Client: My target is a TlpA family protein disulfide reductase from a Chloroflexota bacterium: MDGTRPGQARRRSAGQGAAAGGGPAGDAGARLPASDRRRHPTRYGQLALLGRRPGAKPRRRIDARLLLVAVLLAGCTLQPDVSQAAPHGRVGTIAPRLSGETLDGSPLTVNFHQAKTVLVFWAAWCGPCRKEQPGLNTLAAKYAAQNIRFYGVDMLDHDRALARAFVAEFKVPYPSLYDSAGSLTAAYEVDSPPSFVLVDQKGVVVGRYPGEASQAQLERLIDQKLATSSAAATGSP

My starting minibinder is: MSVFEKYRELLEEVRSLAEFMRWLEKAVRDPELTDEEKEELLEEFAERFKEFGKYFWDEEDFRRYFRQLIEHARKEREER

The predicted pose of the binder on its target:
């Protein structure tokens, strides 16, 4: 019955209008210095007087000026939409590389092509994450039979020992990457724990659930996005 | 301006959970802050808890986490 929120689910999927990387935009201006002489290369315009033949480099110089202006404008507009604002964590995109150290220091690189994947973003300081963890253990066990793997991302947690204690307390049955600096969290465009990201075997993000999810809600999302033979990037027709 | 006042002012500029957690880590590990000053920053934060409360179970959970970070940092200094 509660699967009747298709509109909400679709809006949530489509509602990724967040300005990705809207974090601290500290570096916006450093280059402008080009105070009045935004024509740094133009000051050397005499280089162009050298009969700028194709030497390609002259053309590249012009291209570099266009690139330089574009970079300056992008830097001046907003750091959040600078350059690599490609939406890597959004539904329909290729999932960012998920690699780093586990909570016990071992290296881990997740190979999305090996299994359909449920990513659980959590933190030791996250109260709702504690409430939900027993249900996640149940789901991880259930979906293992369908070659659906769970991985955690311990986001924005600054005490690895507390994160390890969380895992021991709840007997979390899947490994977690330690993302203290939040680089994986940012790449996946996750704002807060708990959050869930579903990745198919093509490495495509096919589902997201920001915030608390009941076991039944997450189970329904997994069934809709991962548990069918129709593994199209968008849900099966 | 003292280091303590710097952290108070930085807290006013925090706008996201990631910025907050980064501020917290920096404050807890700053060698120019005493443990008493770190505790005072925690109390200053309590007034702002409502802004971040959706990320924590409750204020007691967060206070416990913050104090555990302070204690951990102290032990690391003493073991040197």
């Amino acid at each position: 019955m509660d699967g009747t929120r298709p509109g909400q689910a679709r809006r949530r999927s489509a509602g990724q209008g967040a300005a990705a990387g809207g974090g601290p935009a500290g570096d916006a201006g450093a280059r402008l210095p080009a105070s009045d002489r935004r024509r740094h290369p133009t000051r050397y315009g005499q280089l162009a007087l050298l009969g700028r033949r194709p030497g390609a480099k002259p053309r590249r110089r012009i291209d570099a000026r266009l690139l330089l202006v574009a970079v300056l404008l992008a830097g001046c507009t907003l750091q959040p939409d600078v350059s690599q604002a490609a939406p890597h964590g959004r539904v329909g995109t290729i999932a960012p590389r998920l690699s780093g150290e586990t909570l016990d220091g071992s290296p881990l690189t997740v190979n999305f092509h090996q299994a359909k994947t449920v990513l659980v973003f959590w933190a030791a300081w996250c109260g709702p994450c504690r409430k939900e963890q027993p249900g996640l253990n149940t789901l991880a066990a259930k979906y293992a039979a369908q070659n659906i793997r769970f991985y955690g991302v311990d986001m924005l947690d600054h005490d690895r020992a507390l994160a390890r204690a969380f895992v021991a307390e709840f007997k979390v049955p899947y490994p977690s990457l330690y993302d203290s600096a939040g680089s994986l969290t940012a790449a996946y465009e996750v704002d807060s724990p708990p959050s869930f990201v579903l990745v198919d075997q093509k490495g495509v993000v096919v589902g997201r659930y920001p915030g608390e999810a009941s076991q039944a809600q997450l189970e329904r999302l997994i069934d809709q996005k991962l548990a069918t033979s129709s593994a199209a990037a968008t849900g099966s027709p | 301006m003292s280091v303590f006042e710097k952290y108070r002012e930085l807290l006013e500029e925090v706008r996201s959970l990631a910025e907050f957690m980064r501020w917290l880590e920096k404050a807890v590990r700053d060698p120019e802050l005493t443990d008493e000053e770190k505790e005072e920053l925690l109390e200053e934060f309590a007034e702002r808890f409502k802004e971040f409360g959706k990320y924590f179970w409750d204020e007691e959970d967060f206070r416990r986490y913050f104090r555990q970070l302070i204690e951990h940092a102290r032990k690391e200094r003493e073991e040197r």

Where do they meet?

Consultant: Mainly on target loops, around W125, L156 to D159 and S192, plus helical L162. The binder uses helices 2 and 4 and a loop between them. All structures and effects here are model predictions, untested by experiment.

Client: Binder E19, on helix 2, makes no steady target contact. How does E19F stack up against the start?

Consultant: Roughly level in predicted binding, so the start remains the running best. F19 finds no steady partner either, though the pose shifts.

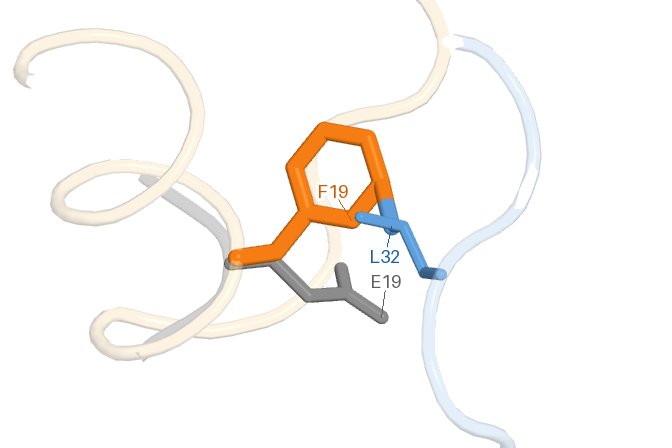
E19F near target L32, with the old side chain gray, the new one orange and target residues blue. Only one of the repeated predictions is pictured each time, with dashes for its possible hydrogen bonds; some don't hold up in repeat predictions, and the text doesn't count them.

Client: On binder helix 4, Q68 rests against target L162 and H72 hydrogen-bonds to target D159. Does Q68Y+H72Y outperform the running best?

Consultant: No, it's predicted to underperform. Y68 hydrogen-bonds to D159, but Y72 only grazes it, and binder M21 and E25 lose their hold on target H158. The new bond apparently can't cover those losses.

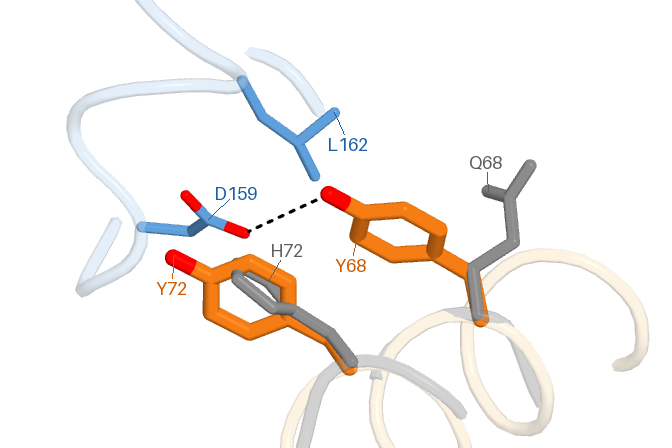
Q68Y+H72Y with target D159 and L162.

Client: Q68F+L69A changes that L162 contact and binder L69, which lies against target H158 and D159. Would I regret ordering it?

Consultant: Probably; predicted binding gets far worse, with no reliable pose. Trimming leucine may leave a gap, but I can't separate the swaps.

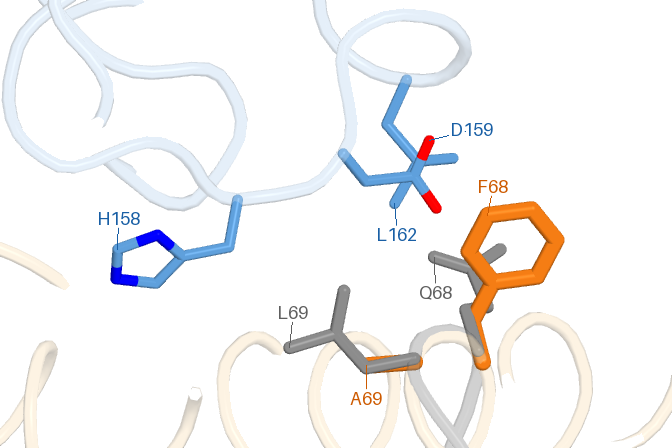
Q68F+L69A with target H158, D159 and L162.

Client: Binder M21 touches target W125, L156 and H158, and W57 touches G127 and K131. Binder Y65 touches W125 and L162 and hydrogen-bonds to D157 and the H158 backbone. What happens with M21V+W57Y+Y65N?

Consultant: Binding likely falls sharply, and no convincing pose emerges. All three side chains shrink, plausibly stripping away too much packing.

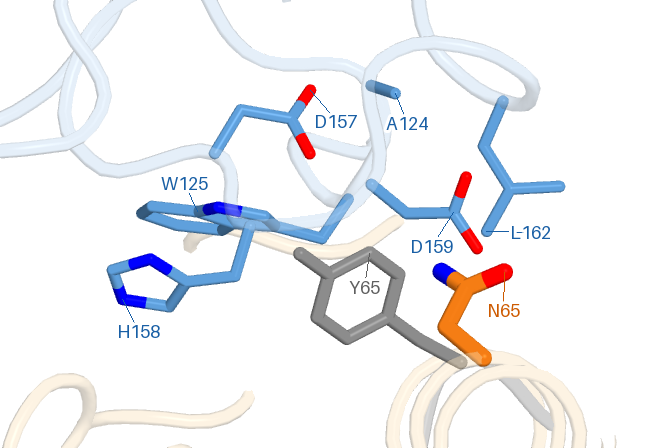
The Y65N swap with target residues including W125, D157 and L162.

Client: Does binding survive H72F, at the histidine bonded to target D159?

Consultant: It's predicted to weaken. F72 merely brushes target H158, and binder Q68 leaves L162. Phenylalanine can't donate a hydrogen bond, and tyrosine also misses D159's bond here, so histidine's size and polarity both seem to matter.

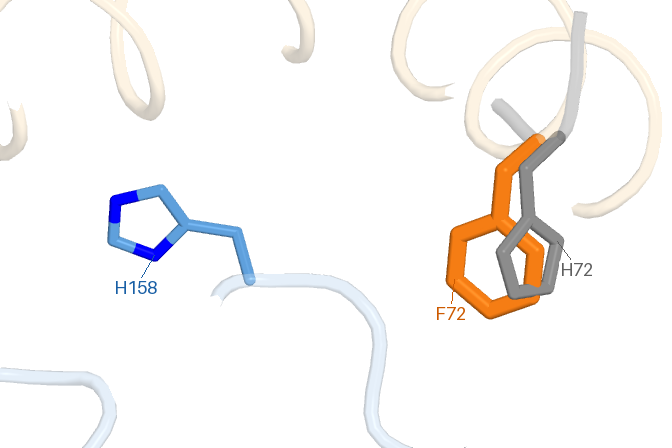
H72F with target H158.

Client: M21K+R22G+H72A alters the methionine on target W125, an arginine skimming target H158 and A181, and that same histidine. How does it stack up?

Consultant: Far behind in the predictions, without a dependable pose. Charge enters a greasy patch, glycine may loosen helix 2, and alanine can't bond to D159. Any could contribute.

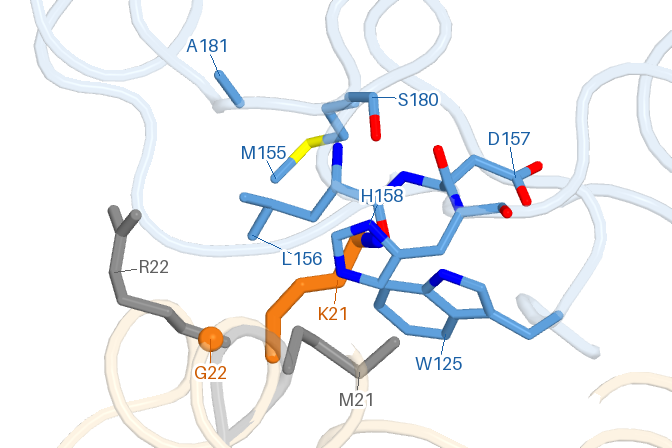
M21K and R22G with target residues including W125, L156 and H158.

Client: Binder F56, in the loop, leans on target W125. Does F56M outperform the running best?

Consultant: No, predicted binding is on par. M56 moves to target S192 while binder W57 takes up W125, which suggests the loop can rearrange to compensate.

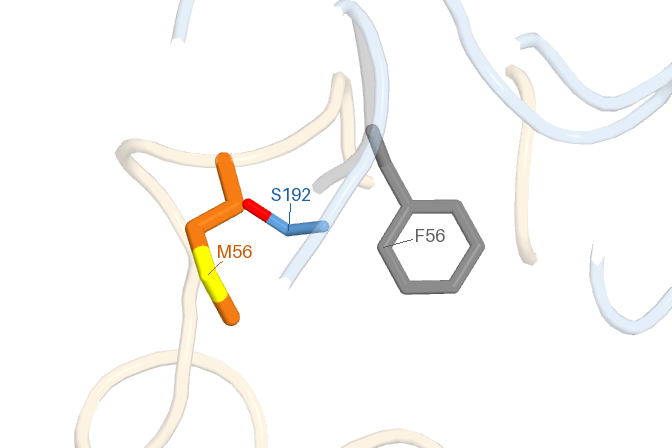
F56M with target S192.

Client: Binder L17, on helix 2, nestles against target W125 and S192. Would I regret L17Y?

Consultant: Probably; predicted binding is much worse, and the model can't place the binder confidently. Tyrosine's ring and hydroxyl may be too much for a snug, leucine-sized space.

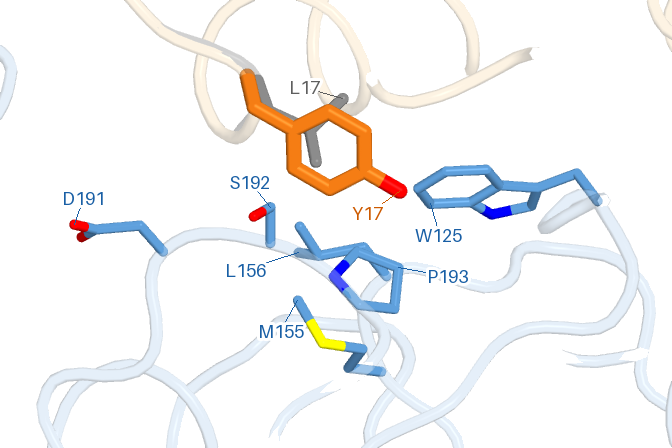
L17Y with target residues including W125, L156 and S192.

Client: What happens with M21W+Y55T+Y65L? Binder M21 and Y65 both touch target W125, and Y55 touches S192.

Consultant: Binding likely drops steeply, with no trustworthy pose. Tryptophan may crowd the site and leucine lacks tyrosine's hydroxyl, but no swap is isolated.

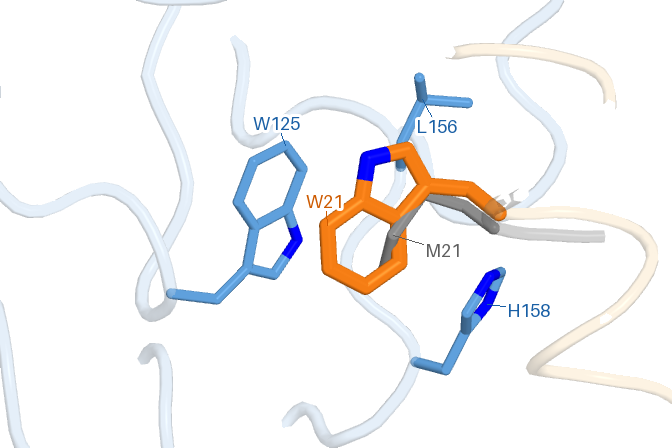
The M21W swap with target W125, L156 and H158.

Client: Does binding survive Y65K alone, at the tyrosine spanning target W125, D157, H158 and L162?

Consultant: No, it's predicted to weaken drastically, and no firm pose remains. Lysine, like asparagine and leucine in the earlier combinations, presumably can't replace a ring that both packs and hydrogen-bonds.

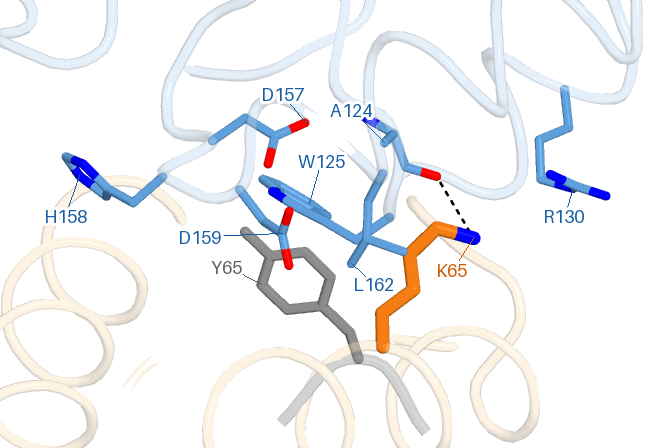
Y65K with target residues including W125, D157, H158 and L162.

Client: Binder E25 hydrogen-bonds to target H158, K54 has no steady contact, and Y55 touches target S192. How does E25Y+K54S+Y55H stack up?

Consultant: Ahead in predicted binding, so it becomes the running best. Y25 lies against H158 and D159 and hydrogen-bonds to the H158 backbone. S54 stays free and H55 hardly reaches S192. Binder Y65 gains target A124 and L69 gains L162, while M21 loses H158. Replacing an acid near D159 with a ring plausibly helps, though the swaps come together.

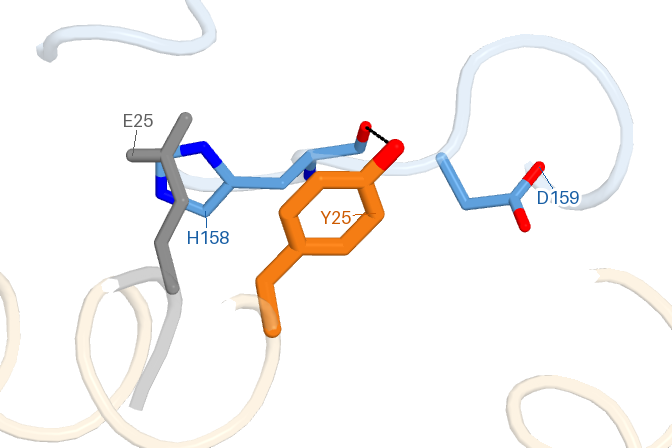
The E25Y swap with target H158 and D159.

Client: On that new background, does Q68A, at the glutamine against target L162, outperform the running best?

Consultant: No, it's expected to underperform. Alanine scarcely reaches L162, so glutamine's length probably supplies useful packing.

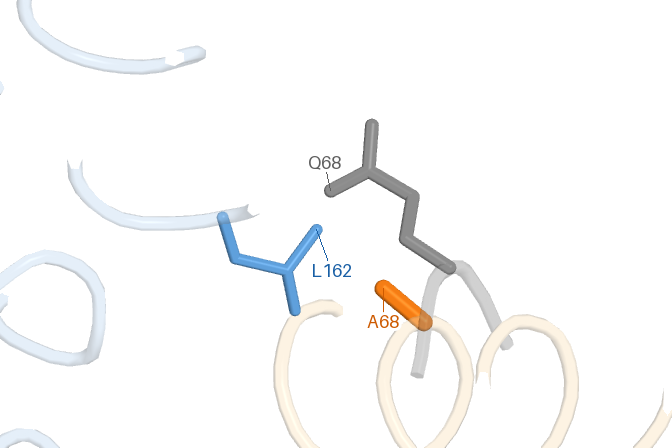
Q68A with target L162.

Client: Binder S16 has no steady contact, L17 now touches target W125, L156 and S192, and F56 touches W125, P128 and S192. Would I regret S16Y+L17I+F56L?

Consultant: Probably; predicted binding gets far worse. Y16 finds no partner, I17 loses S192, and L56 leaves W125 and only skims the others. Thinner packing may be responsible, but I can't single out a swap.

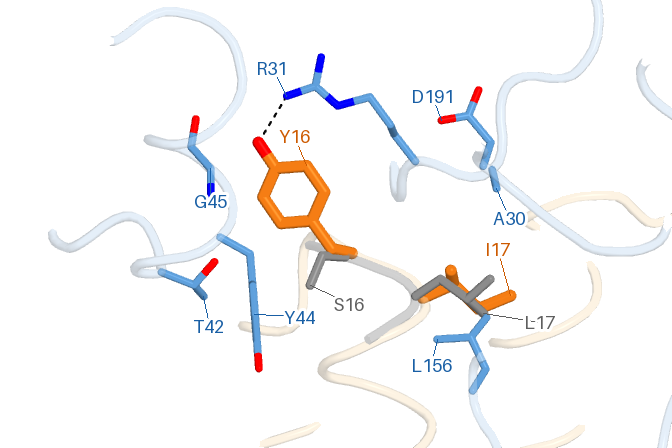
S16Y and L17I with target residues including L156 and D191.

Client: Binder E9, on helix 1, has no steady target contact. What happens with E9R?

Consultant: Binding likely goes up, making this mutant the running best. R9 has no steady contact either, but the pose shifts and binder D61 forms a salt bridge with target R130. The contacts don't explain how this distant swap causes that.

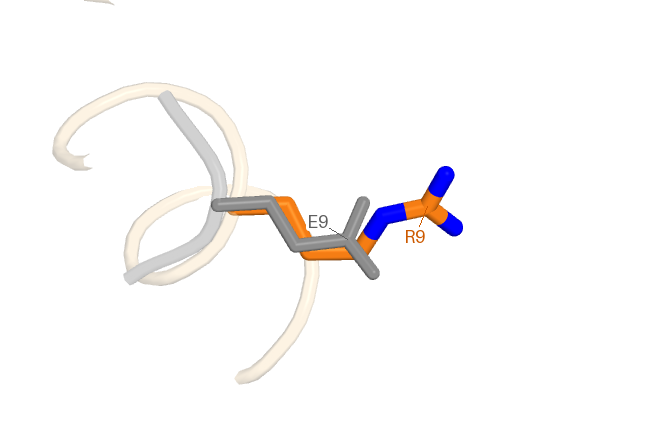
E9R, with no target residue close enough to be drawn.

Client: Binder D61, on helix 4, touches target G127 besides pairing with R130. Does binding survive D61W?

Consultant: No, it's predicted to weaken greatly. W61 still touches R130, but the salt bridge is gone and the pose is different. Bulk or lost charge could be the cause.

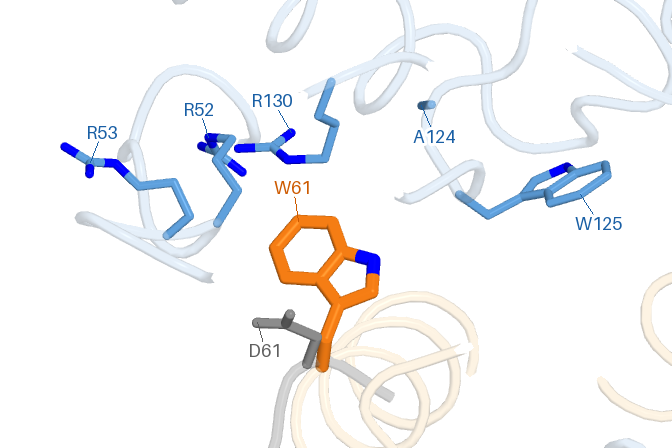
D61W with target residues including W125 and R130.

Client: F56I+D61S changes that aspartate and binder F56, which touches target W125 and S192 and shares a backbone hydrogen bond with G127. How does it stack up?

Consultant: Ahead in predicted binding, and it's carried forward. I56 keeps only S192, and S61 lightly brushes W125, G127 and R130. Binder F62 gains W125 and R22 gains H158, while F49 and H55 lose contacts. Repacking may explain the gain. The salt bridge appears dispensable here, so tryptophan's problem is more likely bulk.

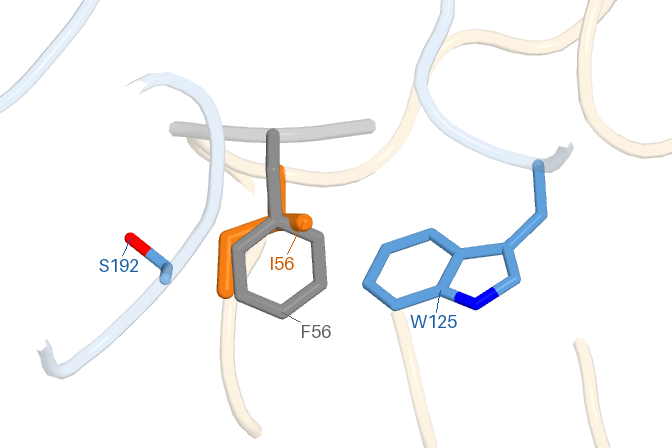
The F56I swap with target W125 and S192.

Client: Which design is best overall?

Consultant: That mutant, carrying E9R+E25Y+K54S+Y55H+F56I+D61S. It's predicted to bind far better than the start, with a confidently modelled interface: MSVFEKYRRLLEEVRSLAEFMRWLYKAVRDPELTDEEKEELLEEFAERFKEFGSHIWDEESFRRYFRQLIEHARKEREER

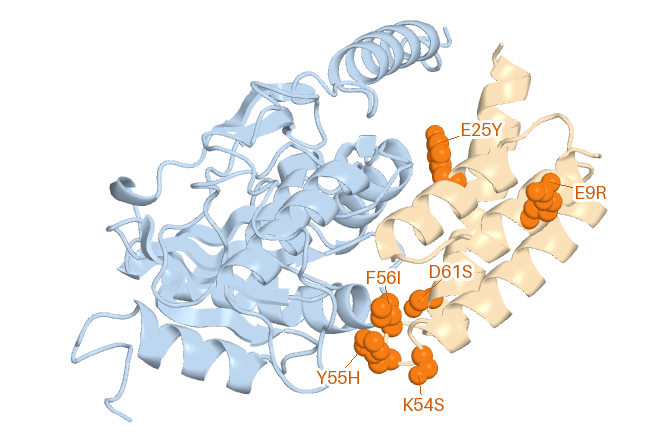
The final complex, target pale blue and binder pale orange, with side chains that differ from the start as orange spheres.

Client: So what does this target want?

Consultant: The predictions favor hydrophobic cover for target W125 and L156, supplied by binder L17, A18, M21, F62 and Y65. Leucine at 17 and tyrosine at 65 have the clearest support, since a single swap at either is very costly.

Around target H158, D159 and L162, they favor binder H72 as a hydrogen-bond donor, Q68 and L69 for packing, and Y25, though it only appears in combination. Binder 56 accepts more than one hydrophobic side chain near target S192, and 61 suits something small, aspartate or serine. Arginine at 9 is favored for unclear reasons.

Avoid tyrosine at binder 17, tryptophan at 61, lysine at 65, alanine at 68 and larger rings at 72. Be wary of changing M21 too, although its swaps always come with others.